# Reading a binder against a ketosteroid isomerase homolog

The binder covers a mixed surface on its target, a ketosteroid isomerase homolog from Pseudomonadota (the sequence may be one domain of it). Helices and strands supply a largely nonpolar floor of isoleucine, valine, phenylalanine and tyrosine. Around it run loops rich in glycine, serine and proline, with a few charged side chains nearby. A good partner must fill the greasy parts and still satisfy the polar rim.

Target sequence: MRSEQISRVEALCRNYLSALEGGDLEALLANFTDDAVAISPISGRQPARDFYTYVMRITSARKTVLRDIFIGVSDPTRAAVHFSYTRTVGSGEPATIEGVDVFELTEDCRRIASVTIIYDTAPVRADFAGPTSDRTG

Starting binder, a 90-residue minibinder: MREEAKRVLRDVRQALGWIAELLANPPHPELERGYLSYMDYLEFLEESISKAVEALDRGEPLAPGRLSFESILRKARDVKKRATRILAFI

Predicted structure:
Amino acid sequence: MRSEQISRVEALCRNYLSALEGGDLEALLANFTDDAVAISPISGRQPARDFYTYVMRITSARKTVLRDIFIGVSDPTRAAVHFSYTRTVGSGEPATIEGVDVFELTEDCRRIASVTIIYDTAPVRADFAGPTSDRTG
Amino acid sequence: MREEAKRVLRDVRQALGWIAELLANPPHPELERGYLSYMDYLEFLEESISKAVEALDRGEPLAPGRLSFESILRKARDVKKRATRILAFI
Repeated sequence: MRSEQISRVEALCRNYLSALEGGDLEALLANFTDDAVAISPISGRQPARDFYTYVMRITSARKTVLRDIFIGVSDPTRAAVHFSYTRTVGSGEPATIEGVDVFELTEDCRRIASVTIIYDTAPVRADFAGPTSDRTG
Repeated sequence: MREEAKRVLRDVRQALGWIAELLANPPHPELERGYLSYMDYLEFLEESISKAVEALDRGEPLAPGRLSFESILRKARDVKKRATRILAFI
């Protein structure tokens, strides 16, 4: 594994988190290929441009805390970043996800071709039972 | 009351728009039904609040209904809060 590749992957992961925290859509997408995909356990598979455009529009007060970066031992085009991500949607409460984003990189390790977002969905699964129509004041 | 109702109405409409946009690129089928049920209930609340705001803007009294307007606003705030939570986990 070449040390130049390791340095590129680390820089890429840090740039990704920085742009995500800052809500800087163009800086974020600069880390991705034009046809990159994002895979979320809730919203499924879609173009990364569409996914992050939507997420950046609806969220505010973003904060990331990097835990660590992982690079594939036998395949340096595979990387992962473990971090916590706090954000707010509209006038809602801040929500924090502890998760791992798993990247498939381009062969030169300069851009992300695919991100798979992994986190525990159990806290929100009950909310998908729907709103309570029987609540009264 | 009128200004709070207008603020709640804007928040409800915003949540509706975000859910509608998400559903245009469909989520997992298990979760799609959940988003649809939020959208249906928020649409009901939006209509109820919109009619009340129109009446208040014209200086007219609020029409009596099965639920008080205060109860409708409380439901709208609660449902919108839960909607923004599920949107935060996409």

Three binder helices share the work. On helix 1, Trp18 and Leu22 sit near the target's Tyr54. On helix 2, Leu31, Tyr35, Tyr38 and Tyr41 run from the target's Ile42 and Phe128 to its Pro131 loop. Helix 3 adds polar contacts through Lys80, Arg82 and Arg85, and ends with Phe89 and then Ile90 in nonpolar surroundings. The structures and the verdicts on binding are all computed; nothing here was measured.

## Arginine 74 to glutamate, aspartate 78 to glycine, arginine 82 to asparagine

All three mutations lie on helix 3. Arg74 and Asp78 have no steady target contact, while the side chain of Arg82 hydrogen-bonds to the backbone of the target's Gly130.

It is this triple mutation whose consequences for binding are reported here: binding is predicted to worsen, so the starting design stays the best so far.

Asn82 now hydrogen-bonds to the target's Asp127, but the whole pose shifts. Trp18 loses its backbone hydrogen bond to the target's Tyr54 and its contacts with Ile58 and Val89. Asparagine is shorter and uncharged, which may suit this spot less, though the three mutations cannot be separated.

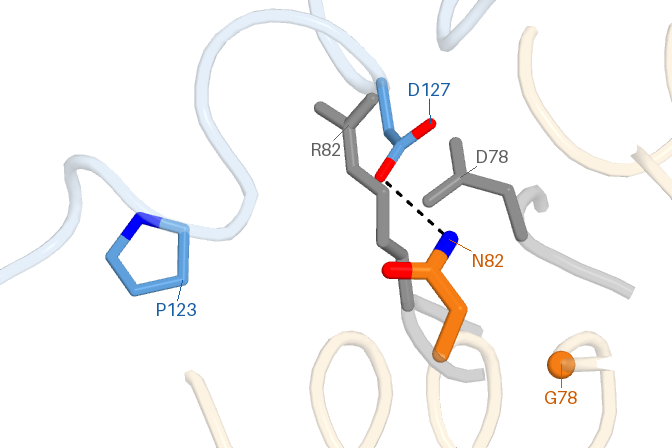
Arginine 82 to asparagine and aspartate 78 to glycine, near the target's Pro123 and Asp127, with the old side chains gray, the new ones orange and the target's residues blue. These views use one predicted model apiece and draw its polar contacts as dashes; the text follows the consensus of the predictions, so the two can differ.

## Isoleucine 19 to lysine

Ile19, on helix 1, only grazes the target's Tyr54.

Isoleucine 19 to lysine makes predicted binding much weaker, and the mutant is set aside.

The model no longer places the binder reliably, so there are no new contacts to read. Lysine puts a charge where a nonpolar side chain was, and that probably disturbs the binder's own packing more than any target contact.

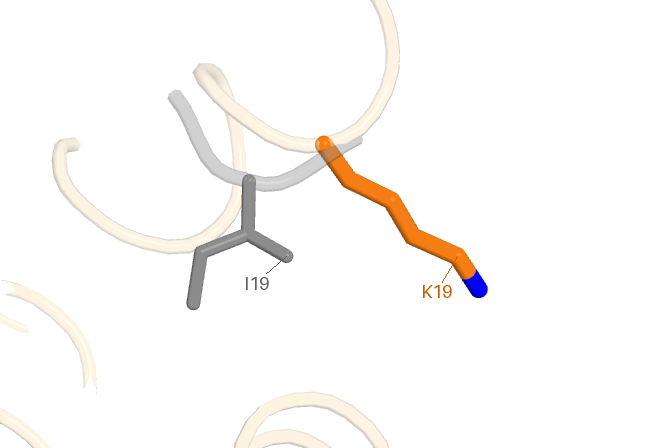
Isoleucine 19 to lysine, with no target residue close enough to be drawn.

## Leucine 22 to isoleucine, tyrosine 41 to phenylalanine, aspartate 78 to glutamate

Leu22 rests against the target's Tyr54, and Tyr41 covers the target's Pro131 and Ser133. Asp78 has no steady target contact.

Entry note: this triple variant is predicted to bind the target far less tightly than the best design so far, which is kept.

Again the predicted placement is too uncertain to give contacts. These are mild swaps of similar side chains, and nothing in the structure says which one matters or why the drop is so large.

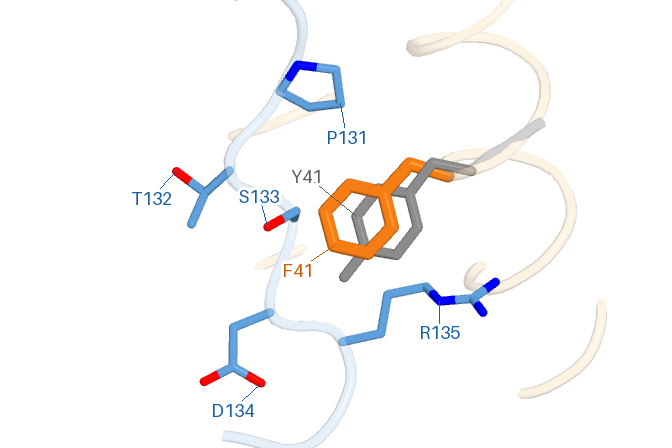
Tyrosine 41 to phenylalanine, near the target's Pro131, Thr132, Ser133, Asp134 and Arg135.

## Histidine 28 to leucine

His28 sits in the loop between helices 1 and 2, lightly touching the target's Ile42.

My guess, following the predictions, is that histidine 28 to leucine strengthens binding. This mutant becomes the best design so far.

Leu28 lightly touches the target's Pro41 as well as Ile42, and Tyr41 gains contact with the target's Arg135. A nonpolar side chain probably suits this nonpolar neighborhood better than histidine.

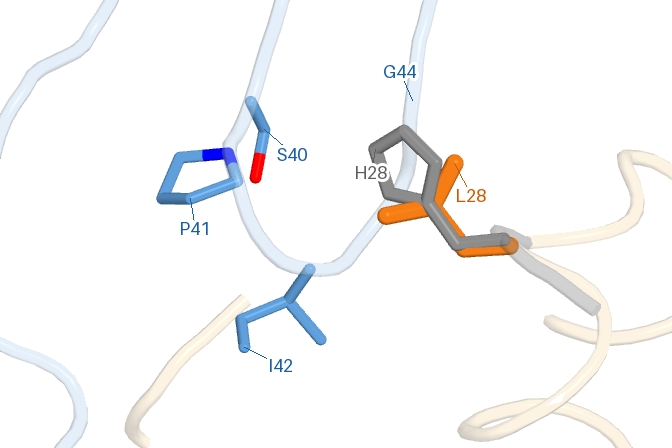
Histidine 28 to leucine, near the target's Ser40, Pro41, Ile42 and Gly44.

## Phenylalanine 69 to leucine

Phe69 lies on helix 3, away from the target.

It is phenylalanine 69 to leucine whose consequences are reported here: predicted binding holds, and the best design so far is unchanged.

Leu69 makes no steady target contact either, although Tyr41 loses its contact with the target's Arg135. One nonpolar side chain replaces another away from the interface, which likely explains the small effect.

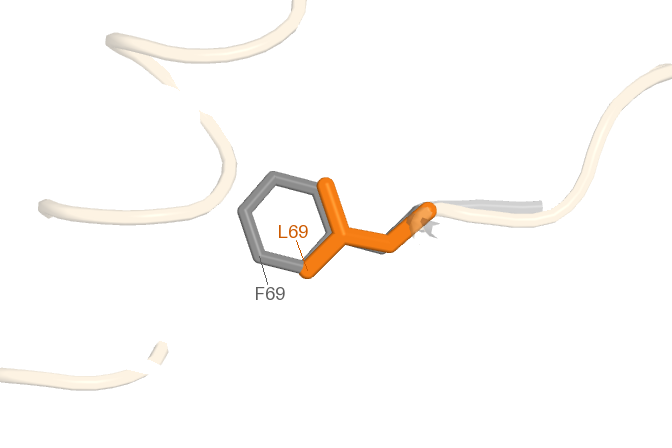
Phenylalanine 69 to leucine, with no target residue close enough to be drawn.

## Isoleucine 90 to valine

Ile90, at the binder's C-terminal end, packs against the target's Tyr54 and Val55.

Isoleucine 90 to valine makes predicted binding weaker, and the mutant is not carried forward.

Val90 reaches the target's Phe51 instead, and its backbone hydrogen-bonds to Ser40. Meanwhile Trp18 loses its backbone hydrogen bond to the target's Tyr54 and its contacts with Ile58 and Val89. Valine is smaller, so it may fill this nonpolar site less well.

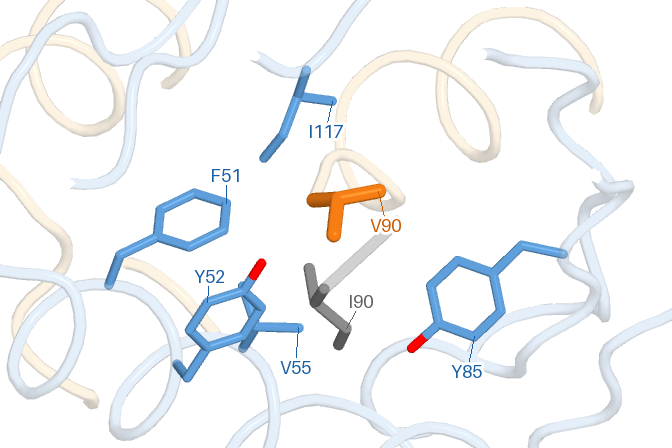
Isoleucine 90 to valine, near the target's Phe51, Tyr52, Val55, Tyr85 and Ile117.

## Tyrosine 41 to isoleucine

In the best design so far, Tyr41 touches the target's Pro131, Ser133, Asp134 and Arg135, and its side chain hydrogen-bonds to the backbone of Asp134.

Entry note: the tyrosine 41 to isoleucine variant is predicted to bind the target about as tightly as the best design so far, which stays in place.

Ile41 keeps only Pro131, and Tyr38 loses contact with the target's Gly130. The lost contacts seem to contribute little, perhaps because this is the edge of the interface.

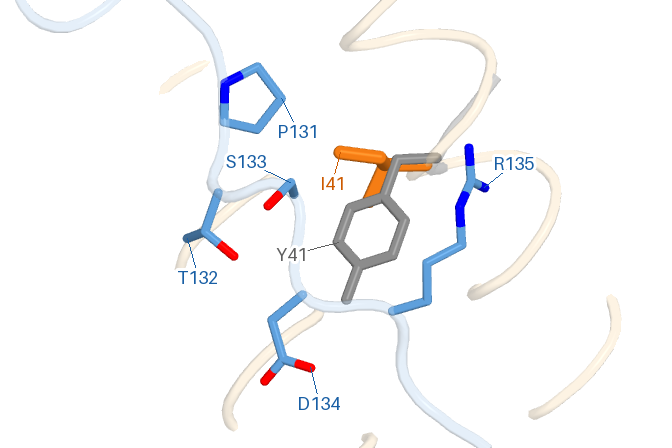
Tyrosine 41 to isoleucine, near the target's Pro131, Thr132, Ser133, Asp134 and Arg135.

## Leucine 22 to isoleucine, leucine 31 to tyrosine, arginine 82 to lysine

Leu22 touches the target's Tyr54, and Leu31 touches Ile42 and Phe128. Arg82 forms a salt bridge with the target's Asp127 and a side-chain hydrogen bond to the backbone of Gly130.

My guess, following the predictions, is that this triple mutation strengthens binding. It becomes the best design so far.

Ile22 and Tyr31 keep their predecessors' contacts. Lys82 hydrogen-bonds to the backbone of the target's Pro131 and gives up the salt bridge. Tyr31 adds an aromatic ring beside Phe128, which may help, but the gain belongs to the three together.

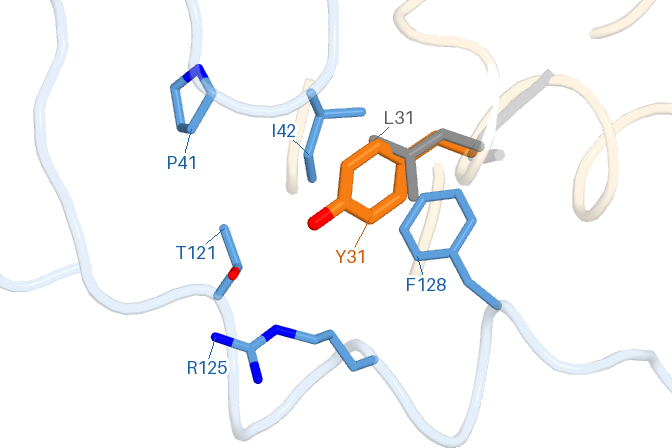
Leucine 31 to tyrosine, near the target's Pro41, Ile42, Thr121, Arg125 and Phe128.

## Leucine 28 to aspartate, phenylalanine 44 to lysine, isoleucine 90 to asparagine

Leu28 now shares a backbone-to-backbone hydrogen bond with the target's Ile42 and also touches Gly44. Phe44 covers Arg135. Ile90 packs against Tyr54 and Val55, with backbone hydrogen bonds to Ser40 and Ser43.

It is this triple mutation whose consequences are reported here: predicted binding holds, and the best design so far remains.

Asp28 and Asn90 make only light contacts, and Lys44 makes none that lasts. With so much contact lost, the contacts do not explain why the prediction holds.

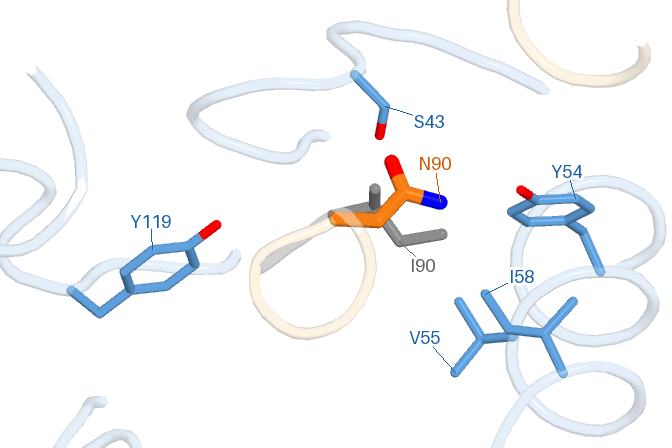
Isoleucine 90 to asparagine, near the target's Ser43, Tyr54, Val55, Ile58 and Tyr119.

## Tyrosine 31 to valine, serine 37 to lysine, tyrosine 38 to valine

Tyr31 touches the target's Ile42 and Phe128, and Ser37 grazes Gly130 and Pro131. Tyr38 packs on Asp127, Gly130 and Pro131, and its side chain hydrogen-bonds to the backbone of Asp127.

This triple mutation makes predicted binding much weaker, and it is dropped.

Val31 keeps Ile42 but loses Phe128; Val38 only brushes Phe128, and Lys37 has no steady contact. New polar contacts elsewhere, including a salt bridge from Glu30 to the target's Arg125, do not make up for this. Losing two aromatic rings is a likely cause, though the mutations came together.

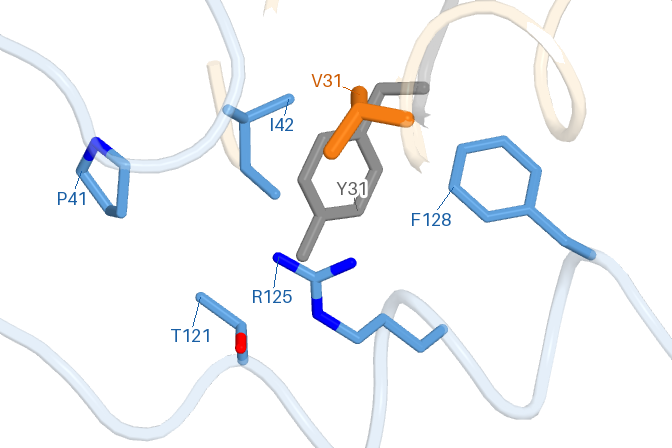
Tyrosine 31 to valine, near the target's Pro41, Ile42, Thr121, Arg125 and Phe128.

## Phenylalanine 89 to tyrosine

Phe89 packs among the target's Ala95, Ile97, Tyr119 and Val124, and its backbone hydrogen-bonds to Tyr119.

Entry note: the phenylalanine 89 to tyrosine variant is predicted to bind the target about as tightly as the best design so far, which is kept.

Tyr89 keeps the backbone hydrogen bond and most of the packing, losing only its packing on Tyr119. The aromatic ring is retained, which probably accounts for the similar result.

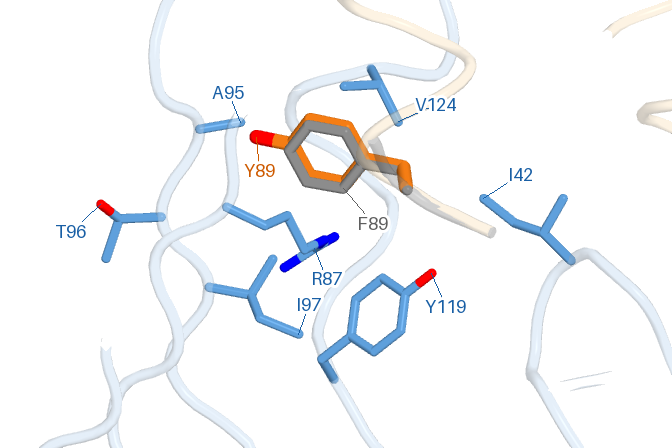
Phenylalanine 89 to tyrosine, near the target's Ile42, Arg87, Ala95, Thr96, Ile97, Tyr119 and Val124.

## Lysine 81 to asparagine

Lys81, on helix 3, comes only lightly near the target's Glu93.

My guess, following the predictions, is that lysine 81 to asparagine leaves binding unchanged. The best design so far stands.

Asn81 makes no steady contact. Phe89 loses its packing on the target's Tyr119, and Ile90 its backbone hydrogen bond to Ser40. The starting contact was slight, so there was probably little to lose at position 81 itself.

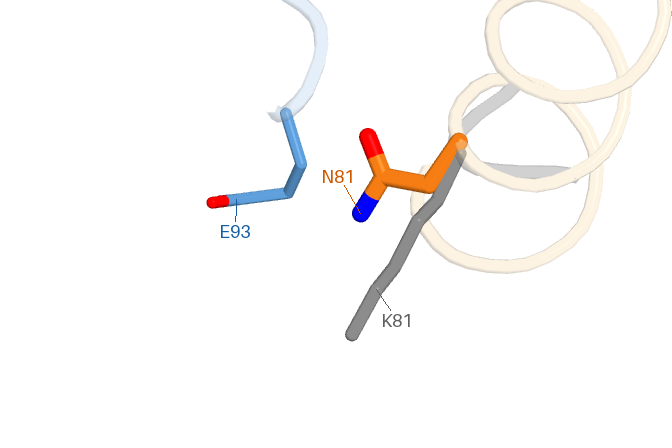
Lysine 81 to asparagine, near the target's Glu93.

## Tyrosine 31 to isoleucine, arginine 66 to lysine, isoleucine 90 to leucine

Tyr31 touches the target's Ile42 and Phe128. Ile90 packs on Tyr54 and Val55, with backbone hydrogen bonds to Ser40 and Ser43. Arg66 has no steady target contact.

It is this triple mutation whose consequences are reported here: binding is predicted to worsen, and the mutant is set aside.

Ile31 and Leu90 keep the packing, but the backbone hydrogen bonds at position 90 vanish, as does the one between Leu28 and the target's Ile42. Losing the ring at position 31 may also count; the trial cannot divide the blame.

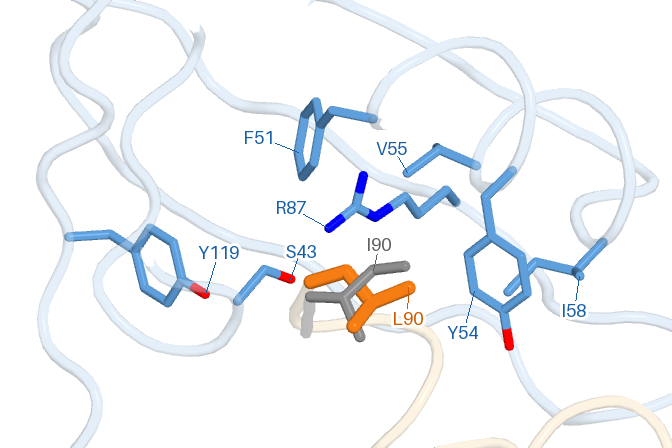
Isoleucine 90 to leucine, near the target's Ser43, Phe51, Tyr54, Val55, Ile58, Arg87 and Tyr119.

## Tyrosine 38 to phenylalanine

Tyr38 packs on the target's Asp127, Gly130 and Pro131, with a side-chain hydrogen bond to the backbone of Asp127.

Tyrosine 38 to phenylalanine makes predicted binding no different, so the best design so far is unchanged.

Phe38 still covers Gly130 and Pro131 but loses Asp127 and the hydrogen bond. The ring appears to matter more here than the hydroxyl.

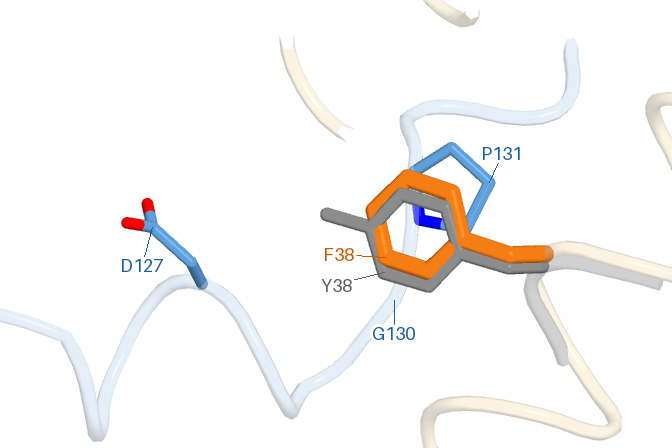
Tyrosine 38 to phenylalanine, near the target's Asp127, Gly130 and Pro131.

## Phenylalanine 44 to leucine

Phe44, on helix 2, packs against the target's Arg135.

Entry note: the phenylalanine 44 to leucine variant is predicted to bind the target about as tightly as the best design so far, which is retained.

Leu44 makes no steady contact, and Tyr41 also lets go of Arg135. Contact with this charged side chain seems dispensable.

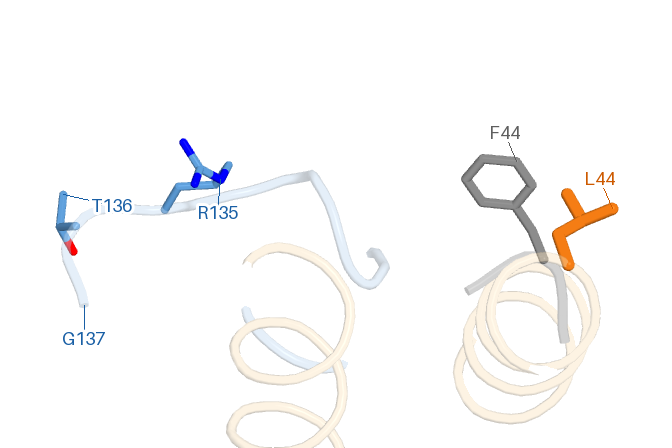
Phenylalanine 44 to leucine, near the target's Arg135, Thr136 and Gly137.

## Tyrosine 31 to phenylalanine

Tyr31 lies against the target's Ile42 and Phe128.

My guess, following the predictions, is that tyrosine 31 to phenylalanine leaves binding unchanged. The best design so far stays.

Phe31 keeps both contacts and adds Arg125, which also gains a salt bridge from Glu30. Arg85 loses its hydrogen bond to the backbone of the target's Pro123. Keeping the ring is probably what preserves the result.

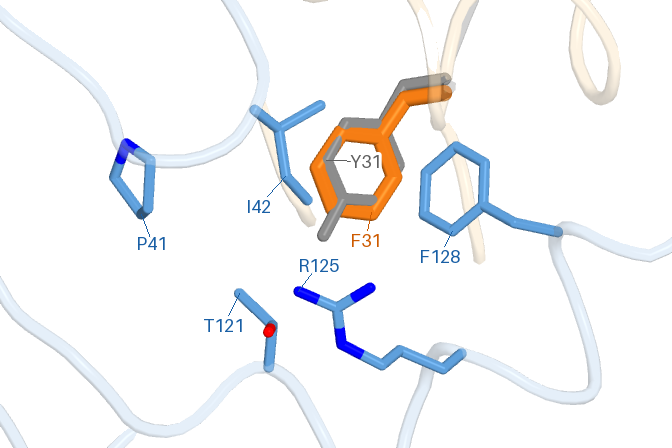
Tyrosine 31 to phenylalanine, near the target's Pro41, Ile42, Thr121, Arg125 and Phe128.

## Arginine 85 to histidine

Arg85 forms a salt bridge with the target's Asp127, and its side chain hydrogen-bonds to the backbone of Pro123.

It is arginine 85 to histidine whose consequences are reported here: predicted binding holds, and the mutant is not carried forward.

His85 has only light contact with the target's Ala95, Val124 and Asp127. Histidine is shorter and less reliably charged, which fits the lost salt bridge, but the contacts do not show what compensates.

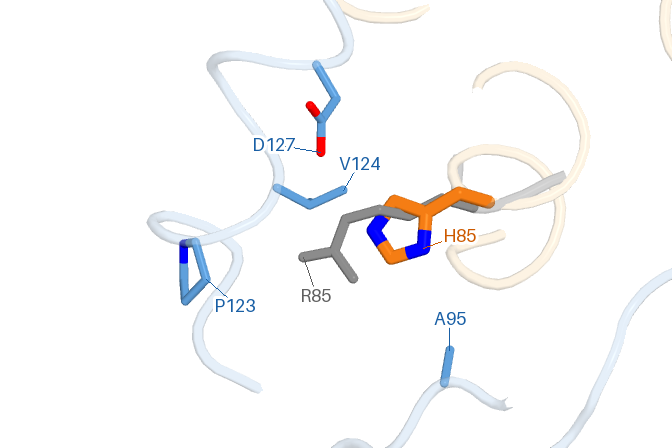
Arginine 85 to histidine, near the target's Ala95, Pro123, Val124 and Asp127.

## Isoleucine 22 to leucine

Ile22 rests on the target's Tyr54. This mutation restores the starting residue at that position.

Isoleucine 22 to leucine makes predicted binding stronger, and the mutant becomes the best design so far.

Leu22 touches the same Tyr54. Elsewhere, Pro27 gains the target's Ile42, Lys81 gains Glu93, and the side chain of Tyr38 hydrogen-bonds to the backbone of Gly130. Contacts with Arg135 are lost. Leucine's different shape may seat helix 1 better, but its direct contact does not explain the gain.

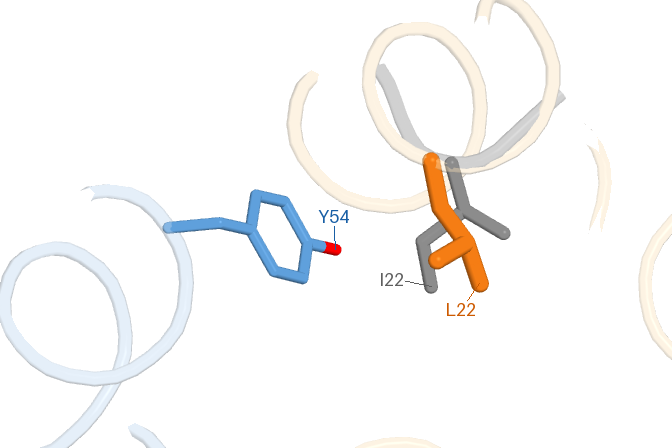
Isoleucine 22 to leucine, near the target's Tyr54.

## Asparagine 25 to arginine, tyrosine 41 to aspartate, lysine 80 to phenylalanine

Asn25 grazes the target's Gln46, Tyr41 packs on Pro131, and Lys80 hydrogen-bonds to Ser91.

Entry note: this triple variant is predicted to bind the target about as tightly as the best design so far, which is kept.

Arg25 packs on Gln46 and Asp50, with a backbone hydrogen bond to Gln46. Asp41 keeps Pro131, while Phe80 only skims Ser91 and Gly92. Arginine's charge suits Asp50, and that may offset the bond lost at position 80.

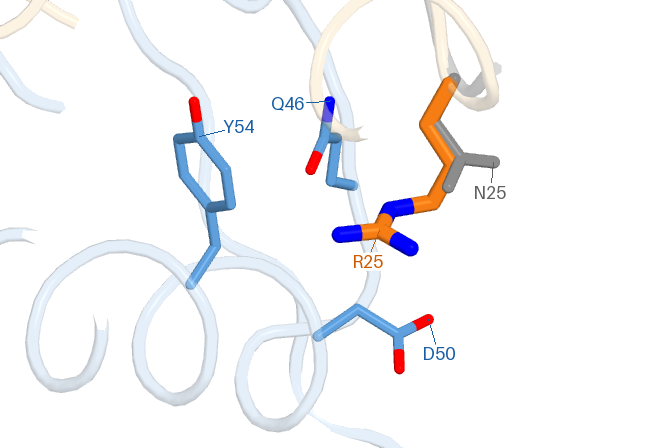
Asparagine 25 to arginine, near the target's Gln46, Asp50 and Tyr54.

## The design that comes out on top

The overall best is the isoleucine 22 to leucine mutant. It differs from the start by leucine at 28, tyrosine at 31 and lysine at 82, and is predicted to bind far better.

Final binder sequence: MREEAKRVLRDVRQALGWIAELLANPPLPEYERGYLSYMDYLEFLEESISKAVEALDRGEPLAPGRLSFESILRKARDVKKKATRILAFI

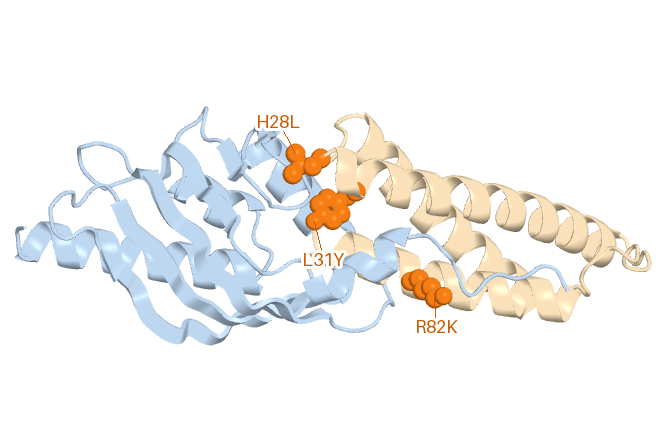
The whole final complex, with the target pale blue, the binder pale orange and the side chains that differ from the start shown as orange spheres.

## What this target wants from a binder

The predictions favor an aromatic side chain at position 31, against the target's Ile42 and Phe128. Tyrosine and phenylalanine score alike there, while valine and isoleucine appear only in weaker combinations. Position 38, facing Gly130 and Pro131, also tolerates losing its hydroxyl; valine there belongs to a combination that fails badly. At position 89, either aromatic residue serves the nonpolar pocket.

Near the target's Tyr54, leucine is favored over isoleucine at position 22, though isoleucine also appeared in a combination that improved. Isoleucine is the safest choice at 90: valine alone is worse, leucine is worse in company, and asparagine held only alongside other mutations. Leucine at 28 beats histidine, yet aspartate was tolerated in that same combination, so the need for a nonpolar residue is not settled.

On the polar side, lysine at 82 sits in an improved combination and asparagine in a worse one, which hints at a positive charge near Asp127 without proving it. The salt bridge from position 85 looks dispensable, as do the contacts with Arg135 from 41 and 44. Above all, avoid a charge at position 19, even though it hardly meets the target: a binder must hold its own shape before it can hold anything else.